# Reading an antibody interface one swap at a time

A leucine sits in a loop of the target, and an antibody Fv reaches it with both its heavy and light chains. That target is a type I restriction modification DNA specificity domain-containing protein from Flavobacterium. All structures and binding outcomes here are computational estimates, and none has been measured.

The target sequence: MPNFIVKTHQKDTIYLGNQIFILNKGINSGKPQKEPFTNSYVIIFSSEEDAEMMYWLAYSLWQMRFWHQHLIGSVIPFIRIKCFQTEFDHKVTKMLSDFEQHKKDIHAIKELEQQKQHLETNIKLINELKKCILFRYCH

The starting antibody: VH: EVTLKESGPALVKPTQTLTLTCTFSGFSLSTSKSGVGWIRQPPGKALEWLANINSKDKKYYNPSLKNRLTISKDTSKNQVVLTMTNMDPVDTATYYCARQKYKLLDVWGQGTMVTVSS VL: DIQMTQSPSSLSASVGDRVTITCLASEDIDNDLAWYQQKPGKAPKLLIYAAKLLLSGVPSRFSGSGSGTDYTLTISSLQPEDFATYYCQQDHKGLMTFGGGTKVEIK

A model of the two together, with the target as the first chain:
Amino acid sequence: MPNFIVKTHQKDTIYLGNQIFILNKGINSGKPQKEPFTNSYVIIFSSEEDAEMMYWLAYSLWQMRFWHQHLIGSVIPFIRIKCFQTEFDHKVTKMLSDFEQHKKDIHAIKELEQQKQHLETNIKLINELKKCILFRYCH
Amino acid sequence: EVTLKESGPALVKPTQTLTLTCTFSGFSLSTSKSGVGWIRQPPGKALEWLANINSKDKKYYNPSLKNRLTISKDTSKNQVVLTMTNMDPVDTATYYCARQKYKLLDVWGQGTMVTVSS
Amino acid sequence: DIQMTQSPSSLSASVGDRVTITCLASEDIDNDLAWYQQKPGKAPKLLIYAAKLLLSGVPSRFSGSGSGTDYTLTISSLQPEDFATYYCQQDHKGLMTFGGGTKVEIK
């Protein structure tokens, strides 16, 4: 069982170990990021391998809208830290019950994410080419 | 590999000023998010944090000793210097320098024993 | 300042024993707790940070637990090299402070 600690991220805090950050406010609560950002929980791991594995678990939960059932608040939705800890611990335990399948799934998700980024880059290039062709109509 | 080594006098007379130098390698105070801290330990007693200096030249001192302590760094020599004024026999201790990441001390020097007596 | 009360101040144990050391903070420190090992004549060595995360190279027989104000270091099967003094330290806020130490001695 990987050991980790969940804390509310404080601006400019330096952490020992390996970290991922989880957005804790707004409709996108649960979204993971490897770099610090405001309105986040930090999850701290002793190994880089555990942090990588848990990043993709967190990504999967967010992508599938798992956290929407746990959002509270009437104006700005958010996830309470204890709710996040309890549910994330449960999902980590479930992931570890079939660890070889989890490794295969992480590999597949990484490949799909790379393909998505490639396609997004191509869309941006197509849009710039369209702007170049249509520029003559703007003056 | 990160290493730190303390140097300074082993014996100091009461009222004198102690100057300790920490020479380190394996990291830089100019580019890392690390600092160097000083900690002392009287014989048979607990550890006491004294001071820290970080890569941005910010300096922090134990409030109970603030008026007696000065910390500085020489980034080109990989050295941090601690000066403690008005030494007293109760200041007899082993003095350590350590790499400090925020308030954690992840690599320590071997320590240098300083005895204060007449 | 946050005071750290460590217990016991000393204990005697045999190789293979399970050893527990307790650290009590004067206020909630939100898992901002470290454990250090110090052998006689040597500098302290960081073992555990964030209450339960092992520093690289620390044997898995060491574990940390607890929350809020109450924290515990456990050595699951004491080895000859584990006879040392152990210190807890809070890194939550203010002046960093250490516990008084627990000396683990051979029985």
């Amino acid at each position: 069982m990987p050991n980790f600690i969940v804390k509310t991220h404080q601006k400019d805090t330096i952490y020992l170990g390996n970290q991922i950050f989880i957005l804790n406010k707004g409709i996108n609560s649960g979204k993971p990021q490897k770099e610090p950002f405001t309105n986040s929980y930090v999850i701290i791991f002793s190994s880089e391998e555990d942090a990588e594995m848990m990043y993709w678990l967190a990504y999967s939960l967010w992508q599938m809208r798992f956290w929407h059932q746990h959002l509270i608040g009437s104006v700005i939705p958010f996830i309470r830290i204890k709710c996040f800890q309890t549910e994330f611990d449960h999902k980590v335990t479930k992931m570890l019950s079939d660890f070889e399948q989890h490794k295969k799934d992480i590999h597949a998700i990484k490949e799909l994410e790379q393909q998505k980024q490639h396609l997004e880059t191509n869309i941006k290039l197509i849009n710039e080419l369209k702007k170049c062709i249509l520029f003559r109509y703007c003056h | 590999e990160v290493t730190l080594k303390e140097s300074g006098p082993a014996l100091v007379k009461p009222t004198q000023t102690l100057t300790l130098t920490c020479t380190f390698s394996g990291f830089s105070l100019s580019t890392s998010k690390s600092g160097v801290g000083w900690i002392r330990q009287p014989p048979g007693k607990a550890l006491e944090w004294l001071a820290n200096i970080n890569s941005k030249d910010k300096k922090y001192y134990n409030p109970s000793l603030k008026n007696r302590l000065t910390i500085s760094k020489d980034t080109s020599k990989n050295q941090v210097v601690l000066t403690m004024t008005n030494m007293d026999p109760v200041d007899t201790a082993t003095y350590y320098c350590a790499r400090q990441k925020y308030k954690l001390l992840d690599v320590w020097g071997q320590g240098t024993m300083v005895t204060v007596s007449s | 300042d946050i005071q750290m009360t460590q217990s016991p101040s000393s204990l005697s144990a045999s190789v293979g024993d399970r050893v527990t050391i307790t650290c009590l903070a004067s206020e909630d420190i939100d898992n901002d707790l470290a454990w250090y090992q110090q052998k006689p004549g040597k500098a302290p060595k960081l073992l555990i940070y964030a209450a339960k995360l092992l520093l690289s190279g620390v044997p898995s027989r060491f574990s940390g637990s607890g929350s809020g104000t109450d924290y515990t270091l456990t050595i699951s099967s004491l080895q000859p090299e584990d006879f040392a003094t152990y210190y807890c330290q809070q890194d939550h806020k203010g002046l960093m402070t250490f516990g008084g130490g627990t000396k683990v001695e051979i029985k």

Numbering runs sequentially along each chain, with no antibody scheme. The loop leucine is target L16, and the light chain also meets a strand carrying target I5 and K7. Each variant makes one swap in the parent, meaning the best design so far.

## The edges of the interface

What does heavy-chain K56N do to a CDR-H2 position where the lysine has no lasting contact with the target? Predicted binding is essentially unchanged, and the parent stays. The asparagine finds no stable partner either.

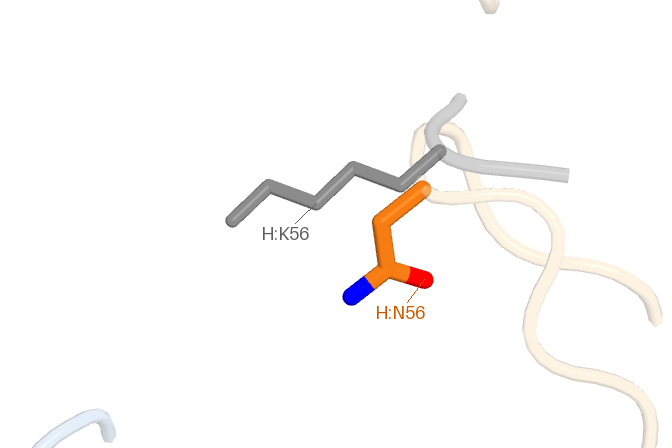
Heavy-chain K56N, with the old side chain gray and the new one orange; target residues, blue in other close-ups, are too distant to draw. The close-ups each come from a single predicted structure, whose polar contacts are dashed; the description keeps to bonds found in a majority of the models.

How does light-chain N31V fare in CDR-L1, where the asparagine rests against target I5? The swap is predicted to be harmless but no help, so it is not kept. Valine touches target I5 and K7, while neighboring light-chain D30 loses its hydrogen bond and salt bridge to K7. The gain and loss may cancel.

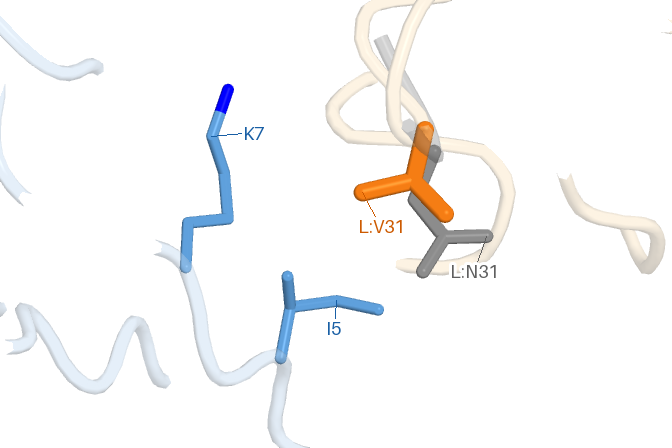
Light-chain N31V beside target I5 and K7.

Does light-chain L54R matter, given that this CDR-L2 leucine only grazes target S46? By the score it is about level with the parent, which stays. Arginine also just brushes S46, probably too lightly for its charge to count.

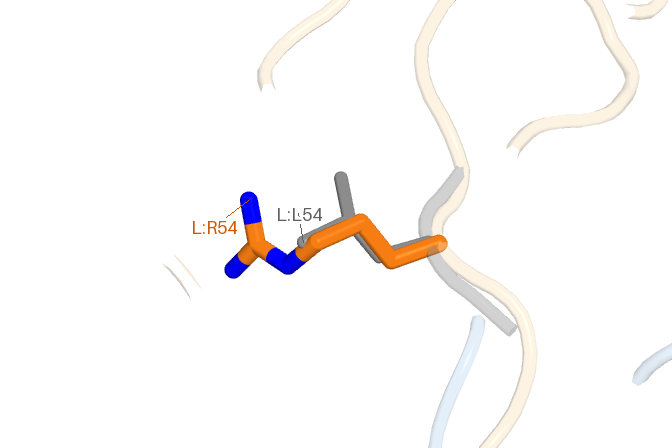
Light-chain L54R, with no target residue near enough to draw.

## CDR-H3 and the target loop

What happens with heavy-chain K101I, which replaces a CDR-H3 lysine that scarcely reaches target L16? Predicted binding is improved, and this variant becomes the parent. Isoleucine lies against target I14, Y15 and L16, a largely nonpolar stretch that likely suits a branched hydrocarbon better than a charged amine.

Other contacts shift too. Heavy-chain K33 now meets target D12 and forms a backbone hydrogen bond with it, and heavy-chain K56 gains a salt bridge to the same aspartate. Light-chain Y49 stops packing against target G17, and light-chain K52 loses its hydrogen bond to the target F4 backbone.

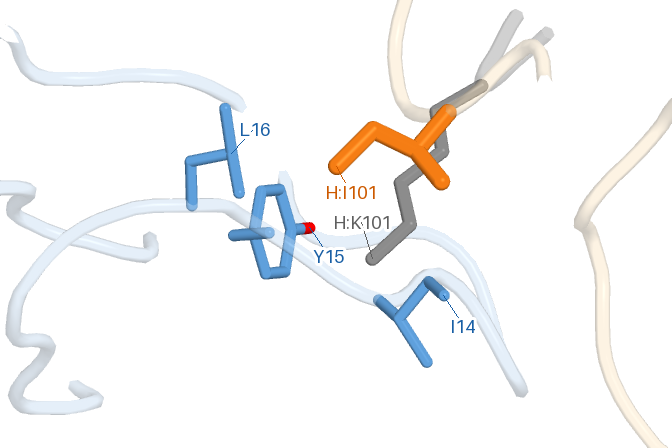
Heavy-chain K101I with target I14, Y15 and L16, the old binder overlaid on the new pose.

And heavy-chain I101W, which puts a large aromatic ring where isoleucine touches those three loop residues? This variant is less likely to bind, by the model, so isoleucine stays. The antibody adopts a different pose, with tryptophan against target N3, I44, F45 and S46. The ring may be too bulky for the place beside the loop.

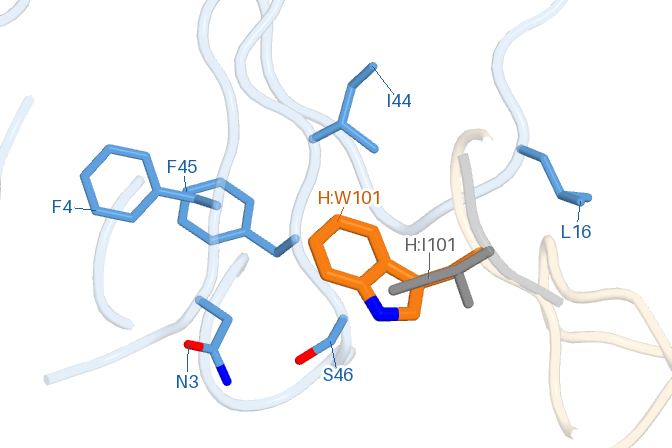
Heavy-chain I101W with target N3, F4, L16, I44, F45 and S46, the old binder overlaid on the new pose.

## The light-chain face and its neighbors

What follows from light-chain D30S, where the CDR-L1 aspartate holds target K7 through a salt bridge and a backbone hydrogen bond? The variant is inferior by the score and is set aside. Serine hardly reaches K7. Light-chain contacts with target G17 and F4 return, but heavy-chain K33 leaves target D12 and heavy-chain I101 leaves target I14. Lost charge pairing is a plausible cause, though perhaps not the whole one, since light-chain N31V broke the same bridge in the starting design at no clear cost.

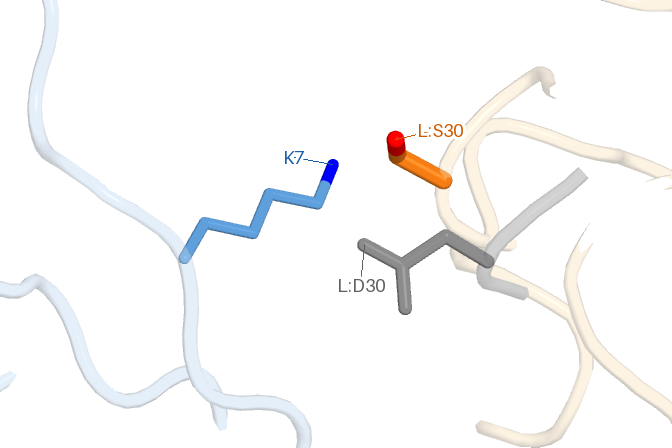
Light-chain D30S beside target K7.

How does the interface respond to light-chain L53A, which shortens a CDR-L2 leucine nestled against target N3, I44 and S46? Predicted binding is sharply reduced, and leucine stays. The model can no longer place the antibody with confidence, so there are no new contacts to read. A methyl group probably cannot fill the space beside I44.

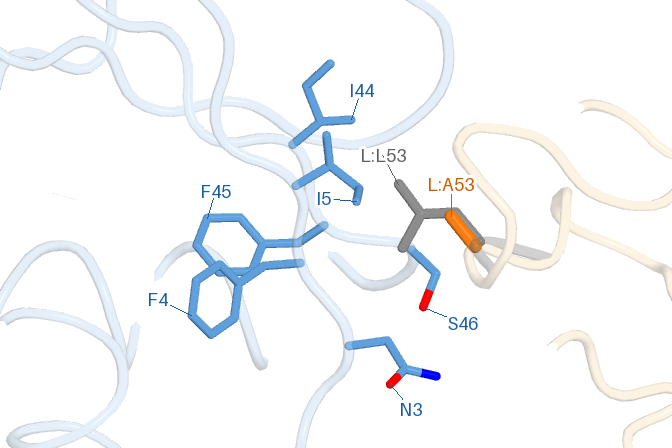
Light-chain L53A laid onto the parent's pose, with target N3, F4, I5, I44, F45 and S46.

What about light-chain Y49K, at a framework tyrosine that leans on target L16 and hydrogen-bonds to the target G17 backbone? The swap is predicted to be harmful and is dropped. Lysine hydrogen-bonds to the L16 backbone but does not pack as the ring did. Heavy-chain Y102 also loses touch with target K7, as does light-chain L53 with target S46. A polar link seems a poor substitute for the ring's broad surface.

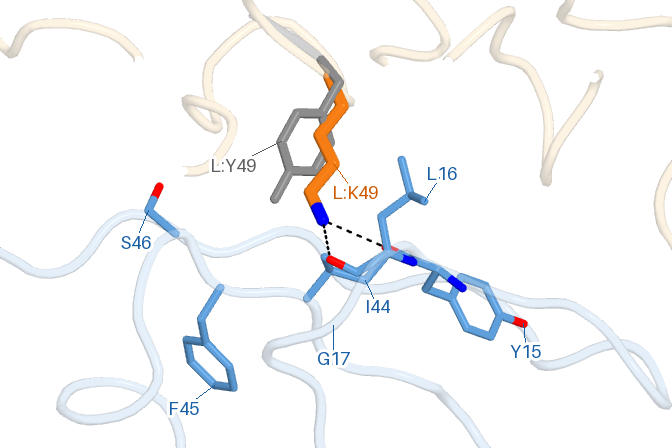
Light-chain Y49K with target Y15, L16, G17, I44, F45 and S46.

What does heavy-chain D106L bring to CDR-H3, where the aspartate sits against target L16? Predicted binding is reduced, so the parent keeps aspartate. Leucine still touches L16, and light-chain Y49 regains its packing with target G17, but heavy-chain K33 and K56 both let go of target D12. The aspartate may help shape CDR-H3, a job that a more hydrophobic side chain need not do.

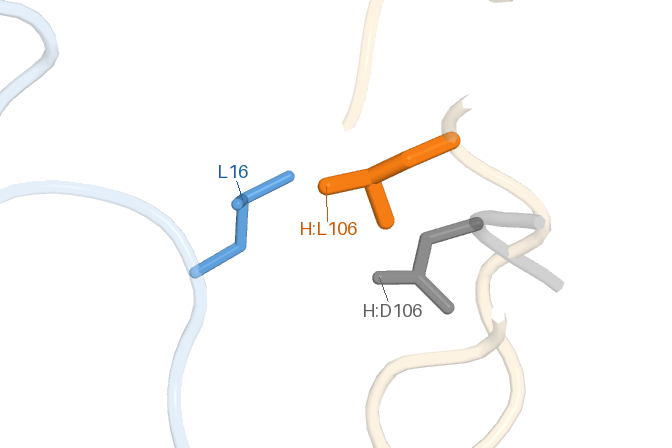
Heavy-chain D106L beside target L16.

What if light-chain L53N presents a polar group of similar size where leucine meets target N3, I44 and S46? By the model, this variant is far less likely to bind, and it is discarded. No reliable pose emerges. Size alone appears insufficient, perhaps because burying an amide beside I44 costs it favorable contacts with water.

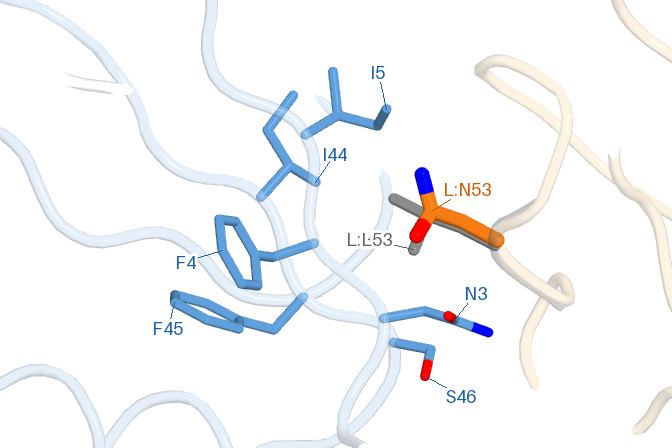
Light-chain L53N laid onto the parent's pose, with target N3, F4, I5, I44, F45 and S46.

How does a ring do in that same spot, with light-chain L53H? It is far inferior by the score, and leucine again stays. The antibody's placement is once more uncertain. Histidine is flat and polar, so together with alanine and asparagine it suggests a need for nonpolar bulk in roughly leucine's shape.

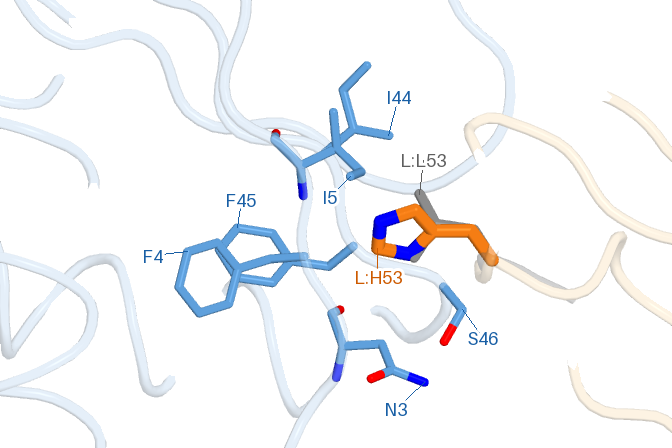
Light-chain L53H laid onto the parent's pose, with target N3, F4, I5, I44, F45 and S46.

What comes of light-chain Y49L, an aliphatic replacement for the tyrosine that contacts target L16 and G17? The swap is predicted to be very harmful and is not kept. The model settles on no trustworthy pose. Leucine is shorter than tyrosine or lysine and its side chain cannot hydrogen-bond, which may explain why it fares worst of the three.

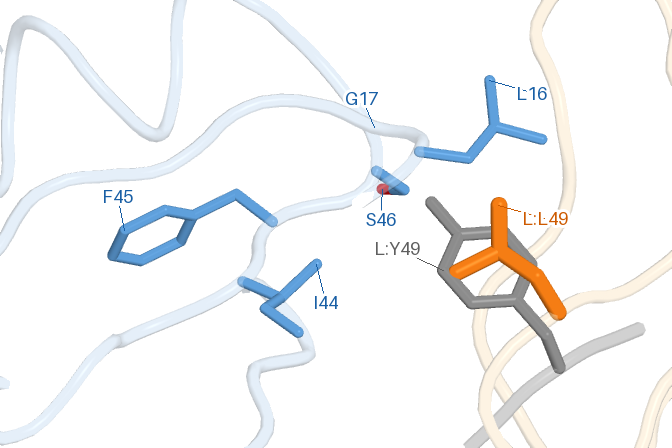
Light-chain Y49L with target L16, G17, I44, F45 and S46.

Does light-chain N31W make a difference where the small asparagine touches target I5? It does: predicted binding is reduced, and the parent stands. Tryptophan still touches I5 and light-chain contacts with target G17 and F4 return, but heavy-chain K33 and K56 lose target D12. Since valine was tolerated in the starting design, the much larger ring may be nudging the antibody out of position.

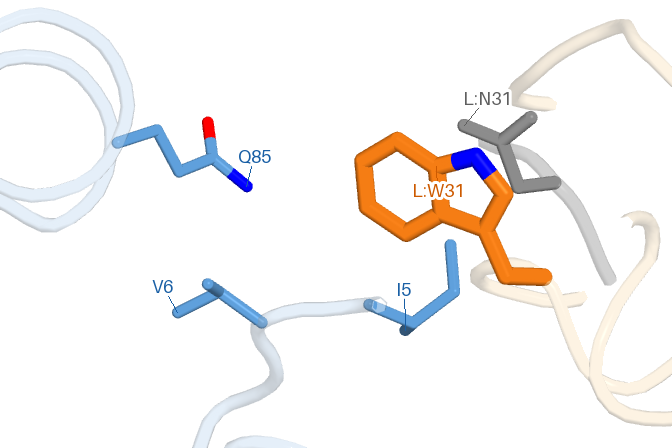
Light-chain N31W with target I5, V6 and Q85.

What is the effect of light-chain K52F, at a CDR-L2 lysine lying along target N3 and I5? The variant is inferior by the score, so lysine stays. Phenylalanine touches target N3 and F4 but leaves I5. Light-chain Y49 gains packing with target G17, while heavy-chain K33 and K56 again lose target D12, suggesting that a rigid ring here disturbs the wider fit.

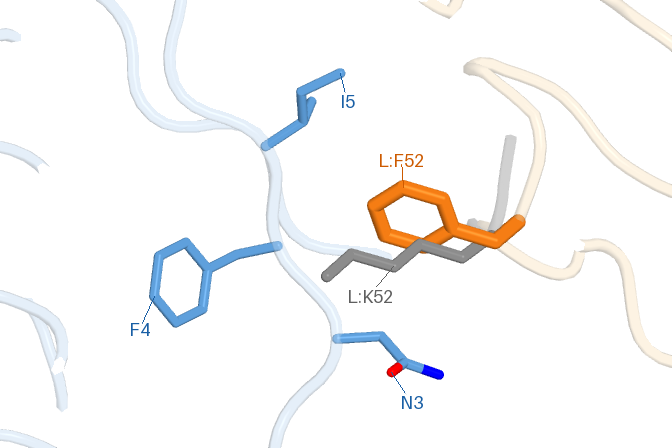
Light-chain K52F with target N3, F4 and I5.

## The heavy-chain loops

What does heavy-chain Y60R change, when this CDR-H2 tyrosine has no consistent contact with the target? The swap is predicted to be helpful, and it joins heavy-chain K101I in the new parent. Arginine makes no consistent contact either, and heavy-chain Y102 loses touch with target K7. The contacts do not explain this gain.

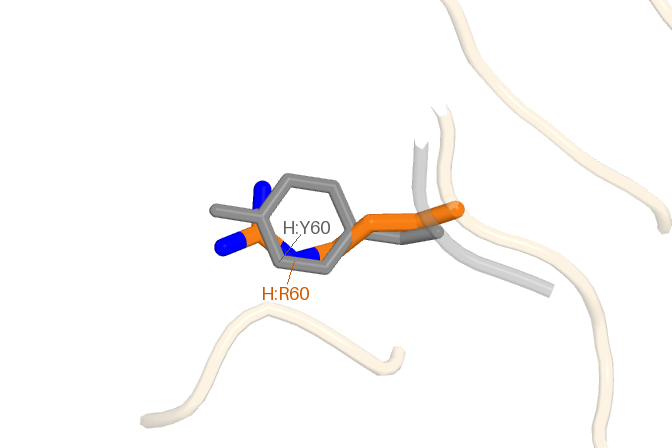
Heavy-chain Y60R, with no target residue near enough to draw.

How does heavy-chain L104F fare, replacing a CDR-H3 leucine that rests on target L16? It is superior by the score and is carried forward. Phenylalanine keeps the L16 contact, light-chain Y49 packs against target G17, and light-chain K52 gains hydrogen bonds with target N3 and F4. Light-chain N31 leaves target I5. The broader ring may cover L16 more fully and help seat the light chain.

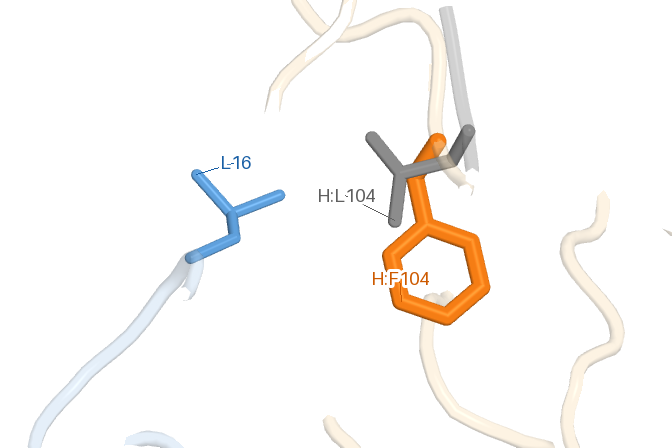
Heavy-chain L104F beside target L16.

## The whole interface

The best design overall carries heavy-chain Y60R/K101I/L104F with the starting light chain. Its predicted binding is greatly improved over the start, and the model is moderately confident of its interface.

Its sequence: VH: EVTLKESGPALVKPTQTLTLTCTFSGFSLSTSKSGVGWIRQPPGKALEWLANINSKDKKRYNPSLKNRLTISKDTSKNQVVLTMTNMDPVDTATYYCARQIYKFLDVWGQGTMVTVSS VL: DIQMTQSPSSLSASVGDRVTITCLASEDIDNDLAWYQQKPGKAPKLLIYAAKLLLSGVPSRFSGSGSGTDYTLTISSLQPEDFATYYCQQDHKGLMTFGGGTKVEIK

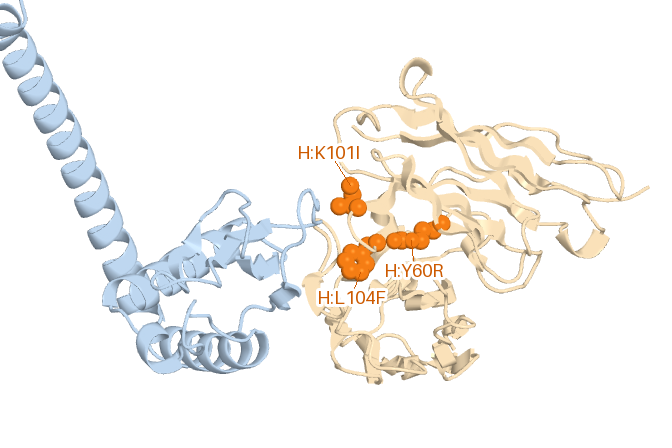
The final complex, target pale blue and antibody pale orange, with the side chains of heavy-chain Y60R/K101I/L104F as orange spheres.

The predictions favor nonpolar cover for the target loop from I14 to L16, with isoleucine at heavy-chain 101 and phenylalanine at heavy-chain 104. They also favor tyrosine at light-chain 49, offering both a ring and a hydroxyl beside target L16 and G17. They strongly favor leucine at light-chain 53, against target N3 and I44.

Around this core, the favored design pairs charges: light-chain D30 and D32 with target K7, and heavy-chain K56 with target D12. It keeps heavy-chain D106 and light-chain K52, and prefers arginine at heavy-chain 60 for reasons that remain unclear.

By the model, the things to avoid are a small or polar side chain at light-chain 53, lysine or leucine at light-chain 49, and large rings at heavy-chain 101 or light-chain 31 and 52. Added hydrophobic surface is favored only where it fits, and several swaps that keep a local contact still cost the heavy chain its predicted hold on target D12.